# Nanobody variants against a uracil-DNA glycosylase-like domain-containing protein

The target was a uracil-DNA glycosylase-like domain-containing protein.

Target sequence (possibly a single domain): MQVFERFVFHNGNLYPGAIKPDSIDLKNKKMLLHERDGFNMNRIRKIAKLHPNSIWDPENADYGSLVDSVMLGFTHVTIDGWIELSKLKIAHALCKNAITKFSLNKSIESIIKRLELLKNEIQRPVLIIGFNPGDIQKFFDKIDLKLGKKYDWYIAPSVSNEKLSHNNINILGWCKSQQESLER

Starting nanobody, numbered sequentially along the chain: EVQLLESGGGEVQPGGSLRLSCAASGFTFSSAIMSWYRQAPGKQREWVSTIDWEDEAIYAESVKGRFTISRDNAKNTLYLQMSSLRAEDTAVYYCAKYEFKDDGDYQRLYVYWGQGTLVTVKP

All structures and changes in binding came from prediction, not measurement.

## Candidate 1: Q107N

Our calculations indicated that Q107N, in CDR3, was roughly neutral toward complex formation. Gln107 had only grazed target Thr75 and Asn97. The shorter asparagine rested against target Lys96, while binder Phe100 lost its contact with that lysine, so gain and loss may have cancelled. The starting design remained the parent.

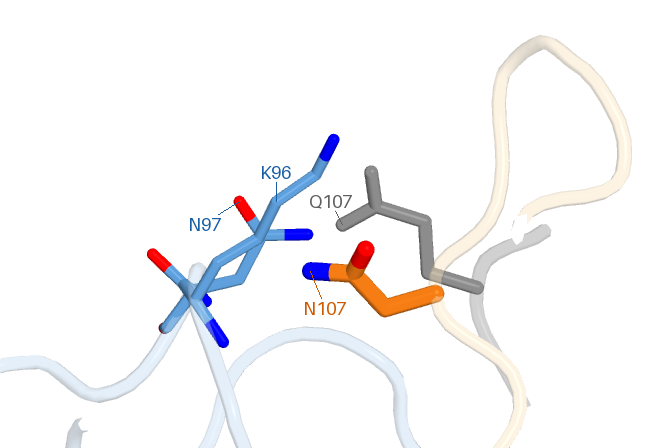
Q107N, with the old side chain in gray, the new one in orange, and target Lys96 and Asn97 in blue. Each close-up shows one of several predicted models, with close polar atoms joined by dashes; the text follows the consensus of the predictions, so the two can differ.

## Candidate 2: I58V

For I58V, in CDR2, predicted binding was much lower. Ile58 had nestled among target Tyr63, Ser86, Lys87 and Ile90, and the variant could not be placed reliably. Valine is one carbon smaller and may have left this site underfilled. The parent was retained.

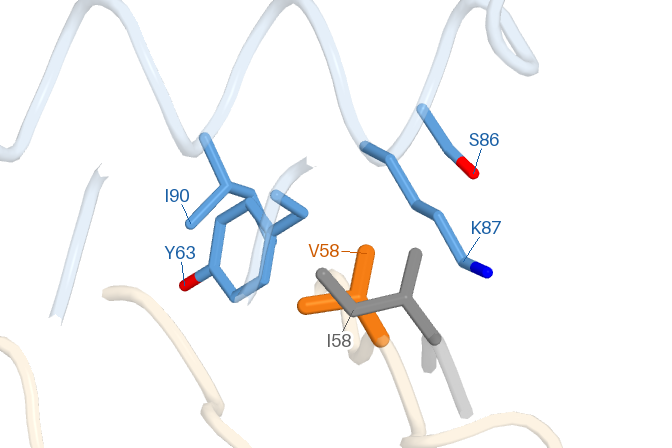
I58V with target Tyr63, Ser86, Lys87 and Ile90.

## Candidate 3: L109Y

Judged against the parent, L109Y conferred greatly diminished binding in the model and was dropped. Leu109, in CDR3, had lain against Val70 and Met71 on a target helix. No dependable complex emerged, perhaps because this nonpolar patch could not accommodate a large ring with a polar tip.

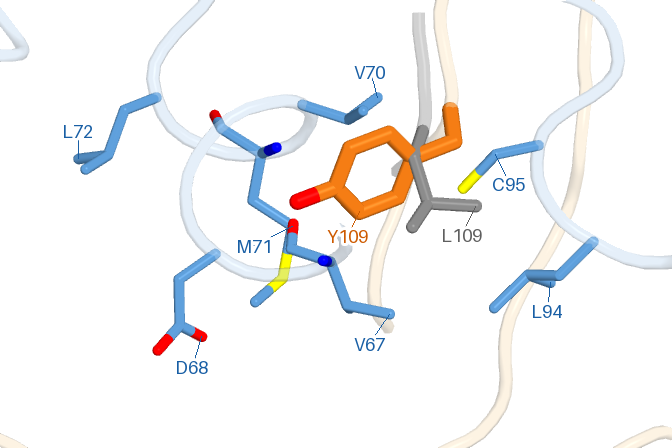
L109Y overlaid on the parent's pose, near target Val67, Val70, Met71 and Leu94.

## Candidate 4: L109V

L109V appeared highly detrimental to predicted binding and was not kept. Its binding geometry was uncertain, but valine may have been too short to reach target Val70 and Met71 as leucine had. Together with the tyrosine result, this suggested a narrow size preference.

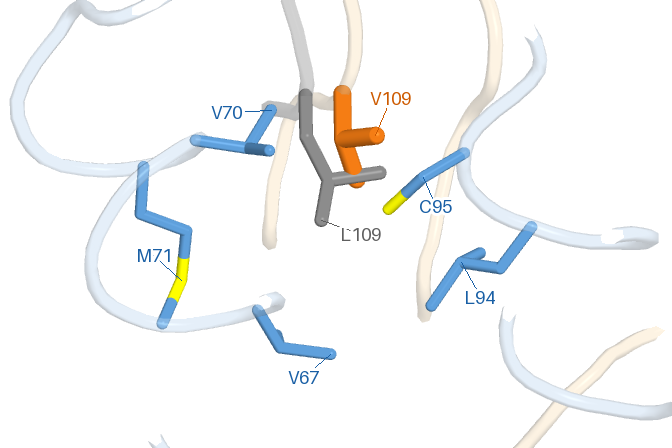
L109V superimposed on the parent's pose, beside target Val67, Val70, Met71 and Leu94.

## Candidate 5: Y106P and Q107S

With Y106P and Q107S introduced into CDR3, computed affinity fell, so the parent stayed. Tyr106 had touched target Asn53, whereas proline met target Thr75. Ser107 kept only the glutamine's faint contact with Thr75. Smaller side chains or a stiffer loop might have been responsible, but the two mutations could not be separated.

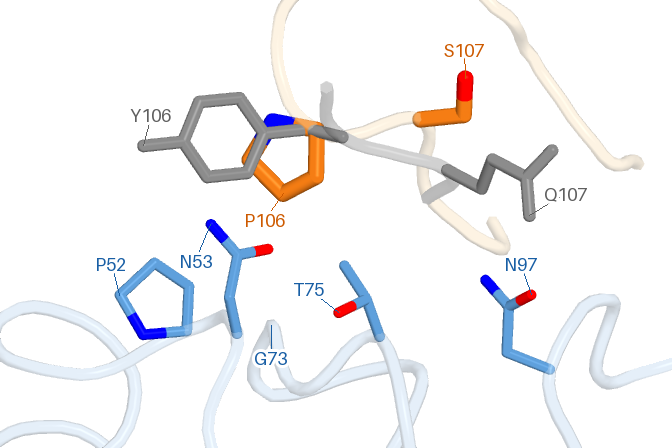
Y106P and Q107S with target Pro52, Asn53, Gly73, Thr75 and Asn97.

## Candidate 6: I33L

I33L, in CDR1, left the binder's modelled hold on the target far looser and was discarded. Ile33 had leaned on target Leu94, and the variant found no well-defined position. Because isoleucine and leucine are isomers, the branching of the side chain probably mattered.

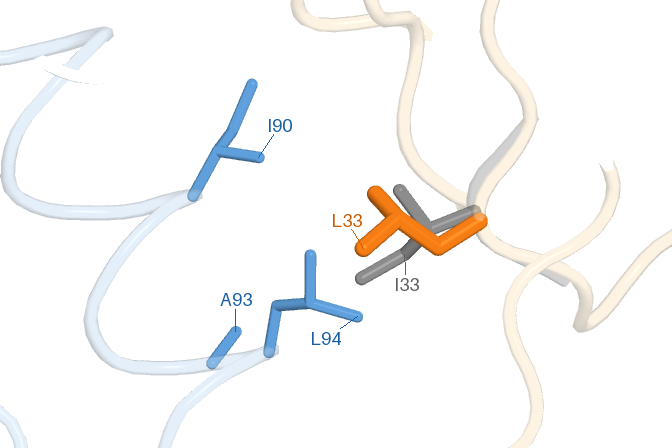
I33L laid onto the parent's pose, with target Ile90, Ala93 and Leu94.

## Candidate 7: F100K

Our calculations indicated that F100K, in CDR3, strongly favored complex formation. Phe100 had rested on target Lys96. Lys100 instead lay against target Leu94 and hydrogen-bonded to the backbone of target Ala93, while the backbone of binder Gly104 gained a hydrogen bond to target Lys96.

Lysine offers a flexible hydrocarbon stem and a charged hydrogen-bond donor. That combination plausibly suited the end of this target helix, where backbone carbonyls tend to be exposed. This candidate became the parent.

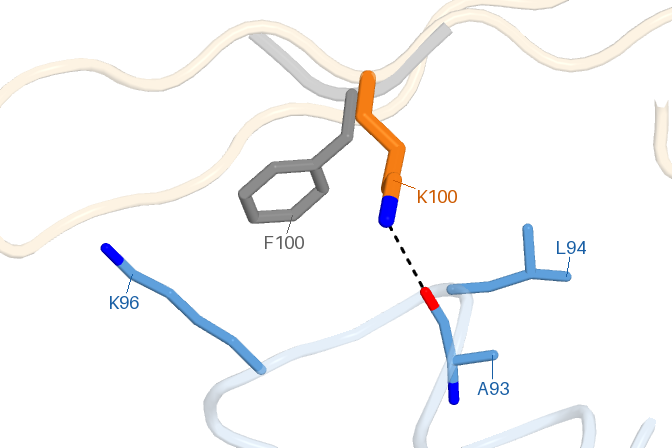
F100K with target Ala93, Leu94 and Lys96.

## Candidate 8: T50D and G104K

For T50D in CDR2 with G104K in CDR3, predicted binding was far lower, and neither was kept. Thr50 had touched and hydrogen-bonded to target Tyr63, and the Gly104 backbone had bonded to target Lys96. The variant gave no trustworthy structure. A charge beside the target's ring or the loss of glycine's flexibility could each have contributed.

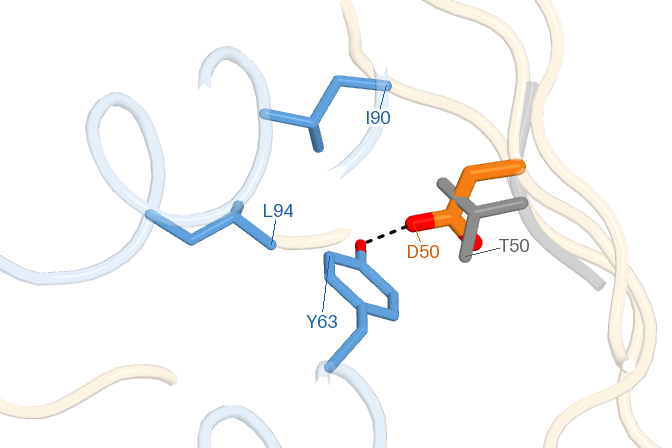
T50D with target Tyr63, Ile90 and Leu94.

## Candidate 9: Y106R and V111Y

Relative to the parent, the CDR3 pair Y106R and V111Y conferred sharply diminished computed binding and was set aside. In this parent, Tyr106 had contacted target Thr75 and His76, and Val111 had sat against target Met71. The new contacts could not be established. Crowding at Met71 was one possibility, though the arginine could equally have been the cause.

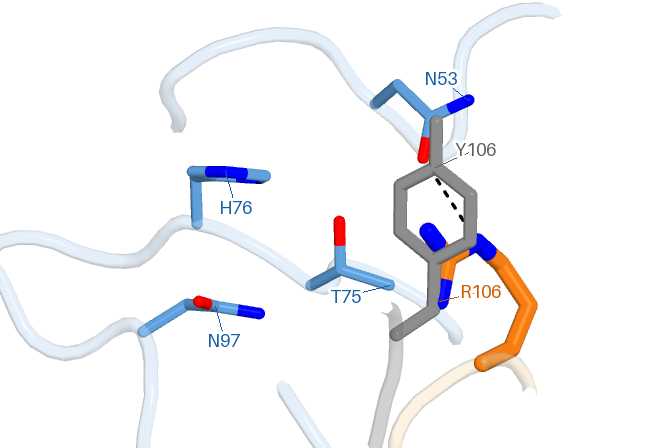
Y106R with target Asn53, Thr75, His76 and Asn97.

## Candidate 10: E56L

E56L, in CDR2, appeared beneficial to predicted binding. Glu56 had touched and hydrogen-bonded to target Ser86. Leucine gave up the bond but kept the contact and extended it to target Lys89 and Ile90. Nonpolar packing along this helix was apparently worth more than the polar interaction. E56L joined F100K in the parent.

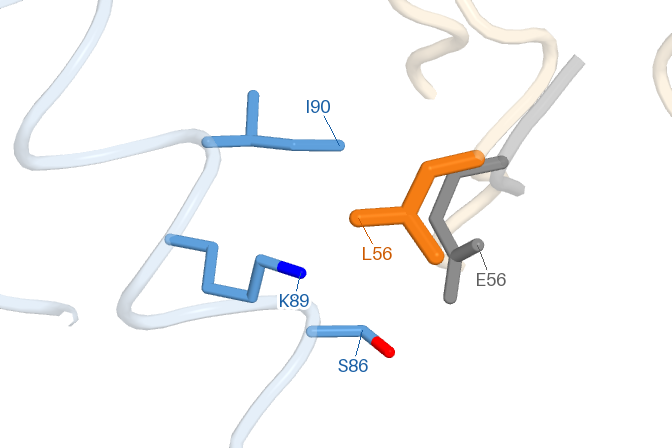
E56L with target Ser86, Lys89 and Ile90.

## Candidate 11: I58L

With I58L introduced, modelled affinity fell steeply, and the parent was unchanged. No reliable arrangement replaced the fit of Ile58 among target Tyr63, Ser86, Lys87 and Ile90. As valine had also fared badly, the site seemed to need both the volume and the shape of isoleucine.

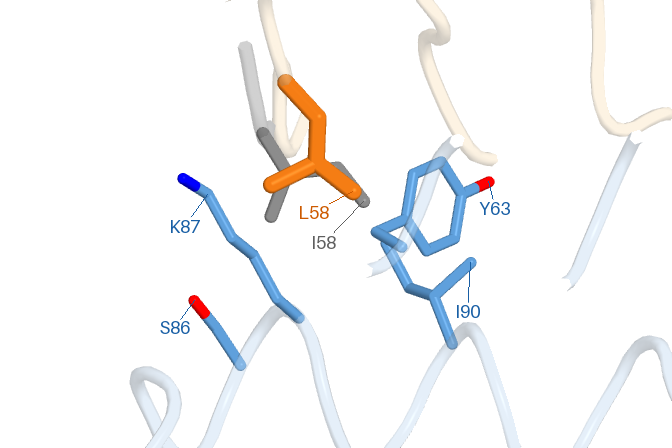
I58L with target Tyr63, Ser86, Lys87 and Ile90.

## Candidate 12: Y98F and Y106P

Y98F and Y106P, both in CDR3, left the predicted hold about as it was and were not carried forward. Phe98 kept the tyrosine's contacts with target Val67 and Leu94 and added target Met71, which binder Leu109 ceased to touch. Pro106 retained target Thr75 but lost Asn53 and His76. The Tyr98 hydroxyl seemed dispensable, although the mutations might have offset each other.

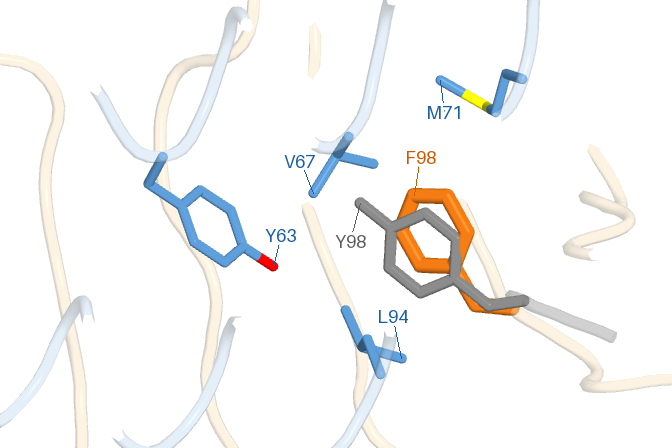
Y98F with target Tyr63, Val67, Met71 and Leu94.

## Candidate 13: L56Y

Our calculations indicated that L56Y strongly disfavored complex formation, so Leu56 stayed. Leucine had covered target Ser86, Lys89 and Ile90, whereas the variant's placement was unresolved. This surface seemed to suit a medium aliphatic side chain better than either a bulky ring or the earlier glutamate.

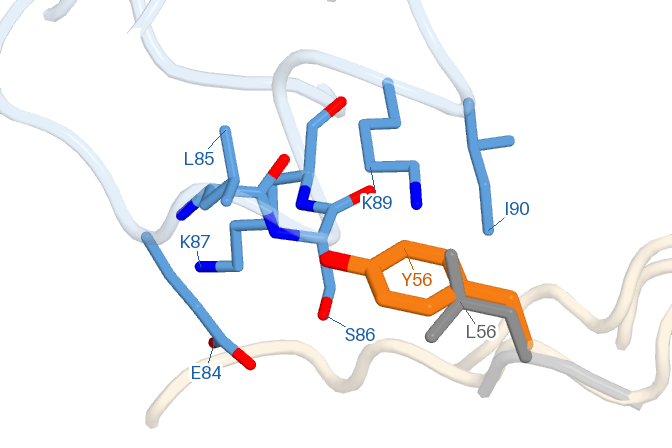
L56Y overlaid on the parent's pose, near target Ser86, Lys87, Lys89 and Ile90.

## Candidate 14: T50M

For T50M, computed binding was much lower, and the mutation was dropped. No convincing complex was obtained. Methionine lacks the hydroxyl with which Thr50 had bonded to target Tyr63, and its length may also have crowded that ring.

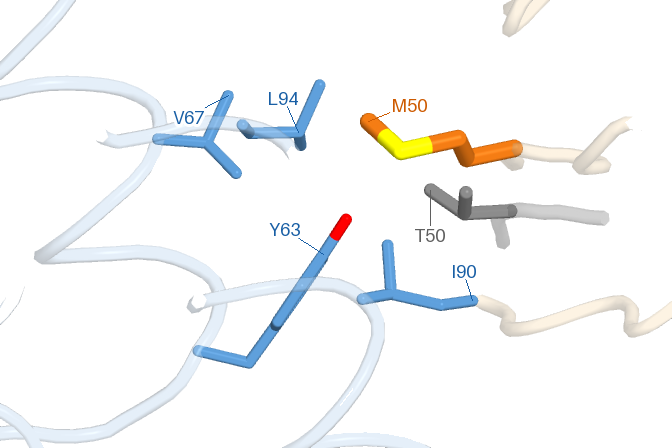
T50M with target Tyr63, Val67, Ile90 and Leu94.

## Candidate 15: T50I

Judged against the parent, T50I conferred greatly diminished predicted binding, with no settled geometry, so Thr50 remained. Isoleucine branches like threonine but is larger and cannot make its hydrogen bond to target Tyr63. All the replacements at this position were consistent with a need for a small, neutral, polar side chain.

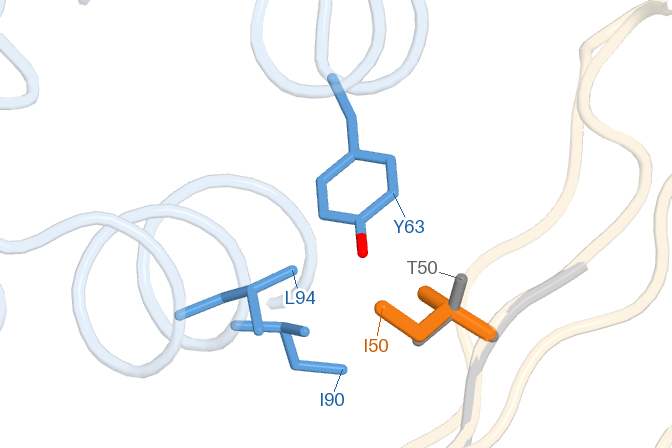
T50I superimposed on the parent's pose, beside target Tyr63, Ile90 and Leu94.

## Candidate 16: D103Y and Y106I

Together, D103Y and Y106I in CDR3 appeared beneficial to modelled binding. Position 103 made no lasting target contact before or after. Ile106 touched only target Thr75, where tyrosine had also reached Asn53 and His76. These contacts did not explain the gain, and neither mutation was tested alone. Both were carried forward.

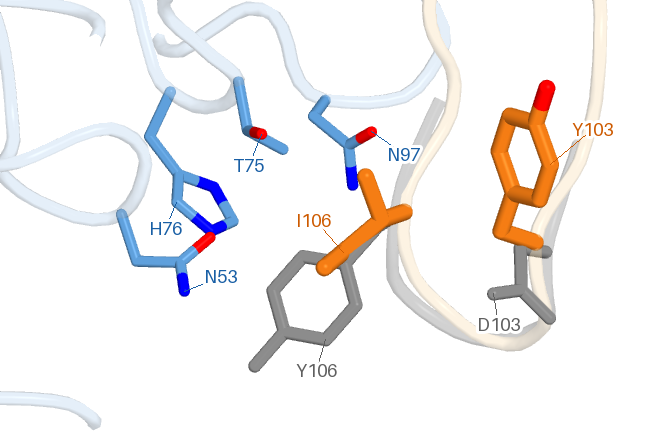
D103Y and Y106I with target Asn53, Thr75, His76 and Asn97.

## Candidate 17: I33W and I58L

With I33W and I58L introduced, predicted affinity fell sharply, and the parent was retained. Ile33 had met target Leu94, and Ile58 had filled the site between target Tyr63 and Ile90. The variant could not be positioned with certainty. I58L alone had already been very damaging, so the tryptophan's own effect remained unknown.

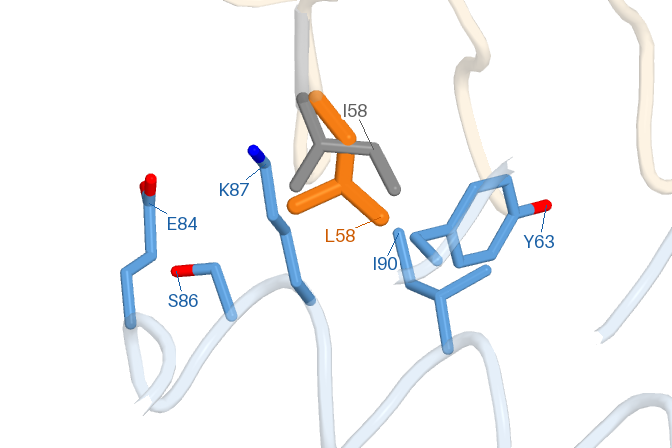
I58L laid onto the parent's pose, with target Tyr63, Glu84, Ser86, Lys87 and Ile90.

## Final design

Candidate 16, carrying E56L, F100K, D103Y and Y106I, ranked best overall, with predicted binding far better than that of the starting design.

Final sequence: EVQLLESGGGEVQPGGSLRLSCAASGFTFSSAIMSWYRQAPGKQREWVSTIDWEDLAIYAESVKGRFTISRDNAKNTLYLQMSSLRAEDTAVYYCAKYEKKDYGDIQRLYVYWGQGTLVTVKP

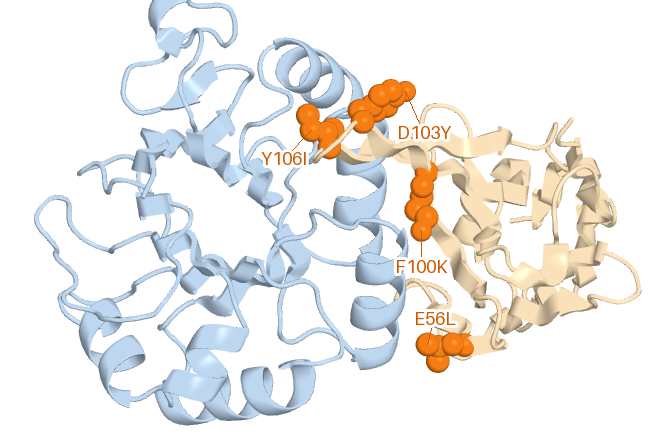
The final complex, with the target in pale blue, the binder in pale orange, and side chains that differ from the start as orange spheres.

## What the predictions favored

The predictions favored a close, largely nonpolar fit to two helical stretches of the target. On one, binder Trp47 and Thr50 met target Tyr63, and binder Tyr98, Leu109 and Val111 covered target Val67, Val70 and Met71. On the other, binder Leu56 and Ile58 lay against target Ser86 and Ile90, and binder Ile33 against target Leu94. The preferred side chains were isoleucine at 33 and 58, leucine at 56 and 109, and a small hydrogen-bonding threonine at 50. Either tyrosine or phenylalanine seemed acceptable at 98.

Polar contacts surrounded this core. Lysine at binder position 100, bonded to the backbone of target Ala93, gave the largest predicted gain. In the final model, binder Glu61, Lys64 and Asp102 formed salt bridges with target Lys87, Glu84 and Lys96, respectively, and binder Gln44 bonded to the target backbone at Phe39 and Met41, though none of these binder residues was varied. CDR3 also hydrogen-bonded to target Gly73, Lys96 and Asn97.

Binder positions 103, 106 and 107 accepted some changes, depending on the combination. The predictions argued against tyrosine at 56 or 109, against larger nonpolar residues at 50, and against even conservative aliphatic swaps at 33, 58 and 109.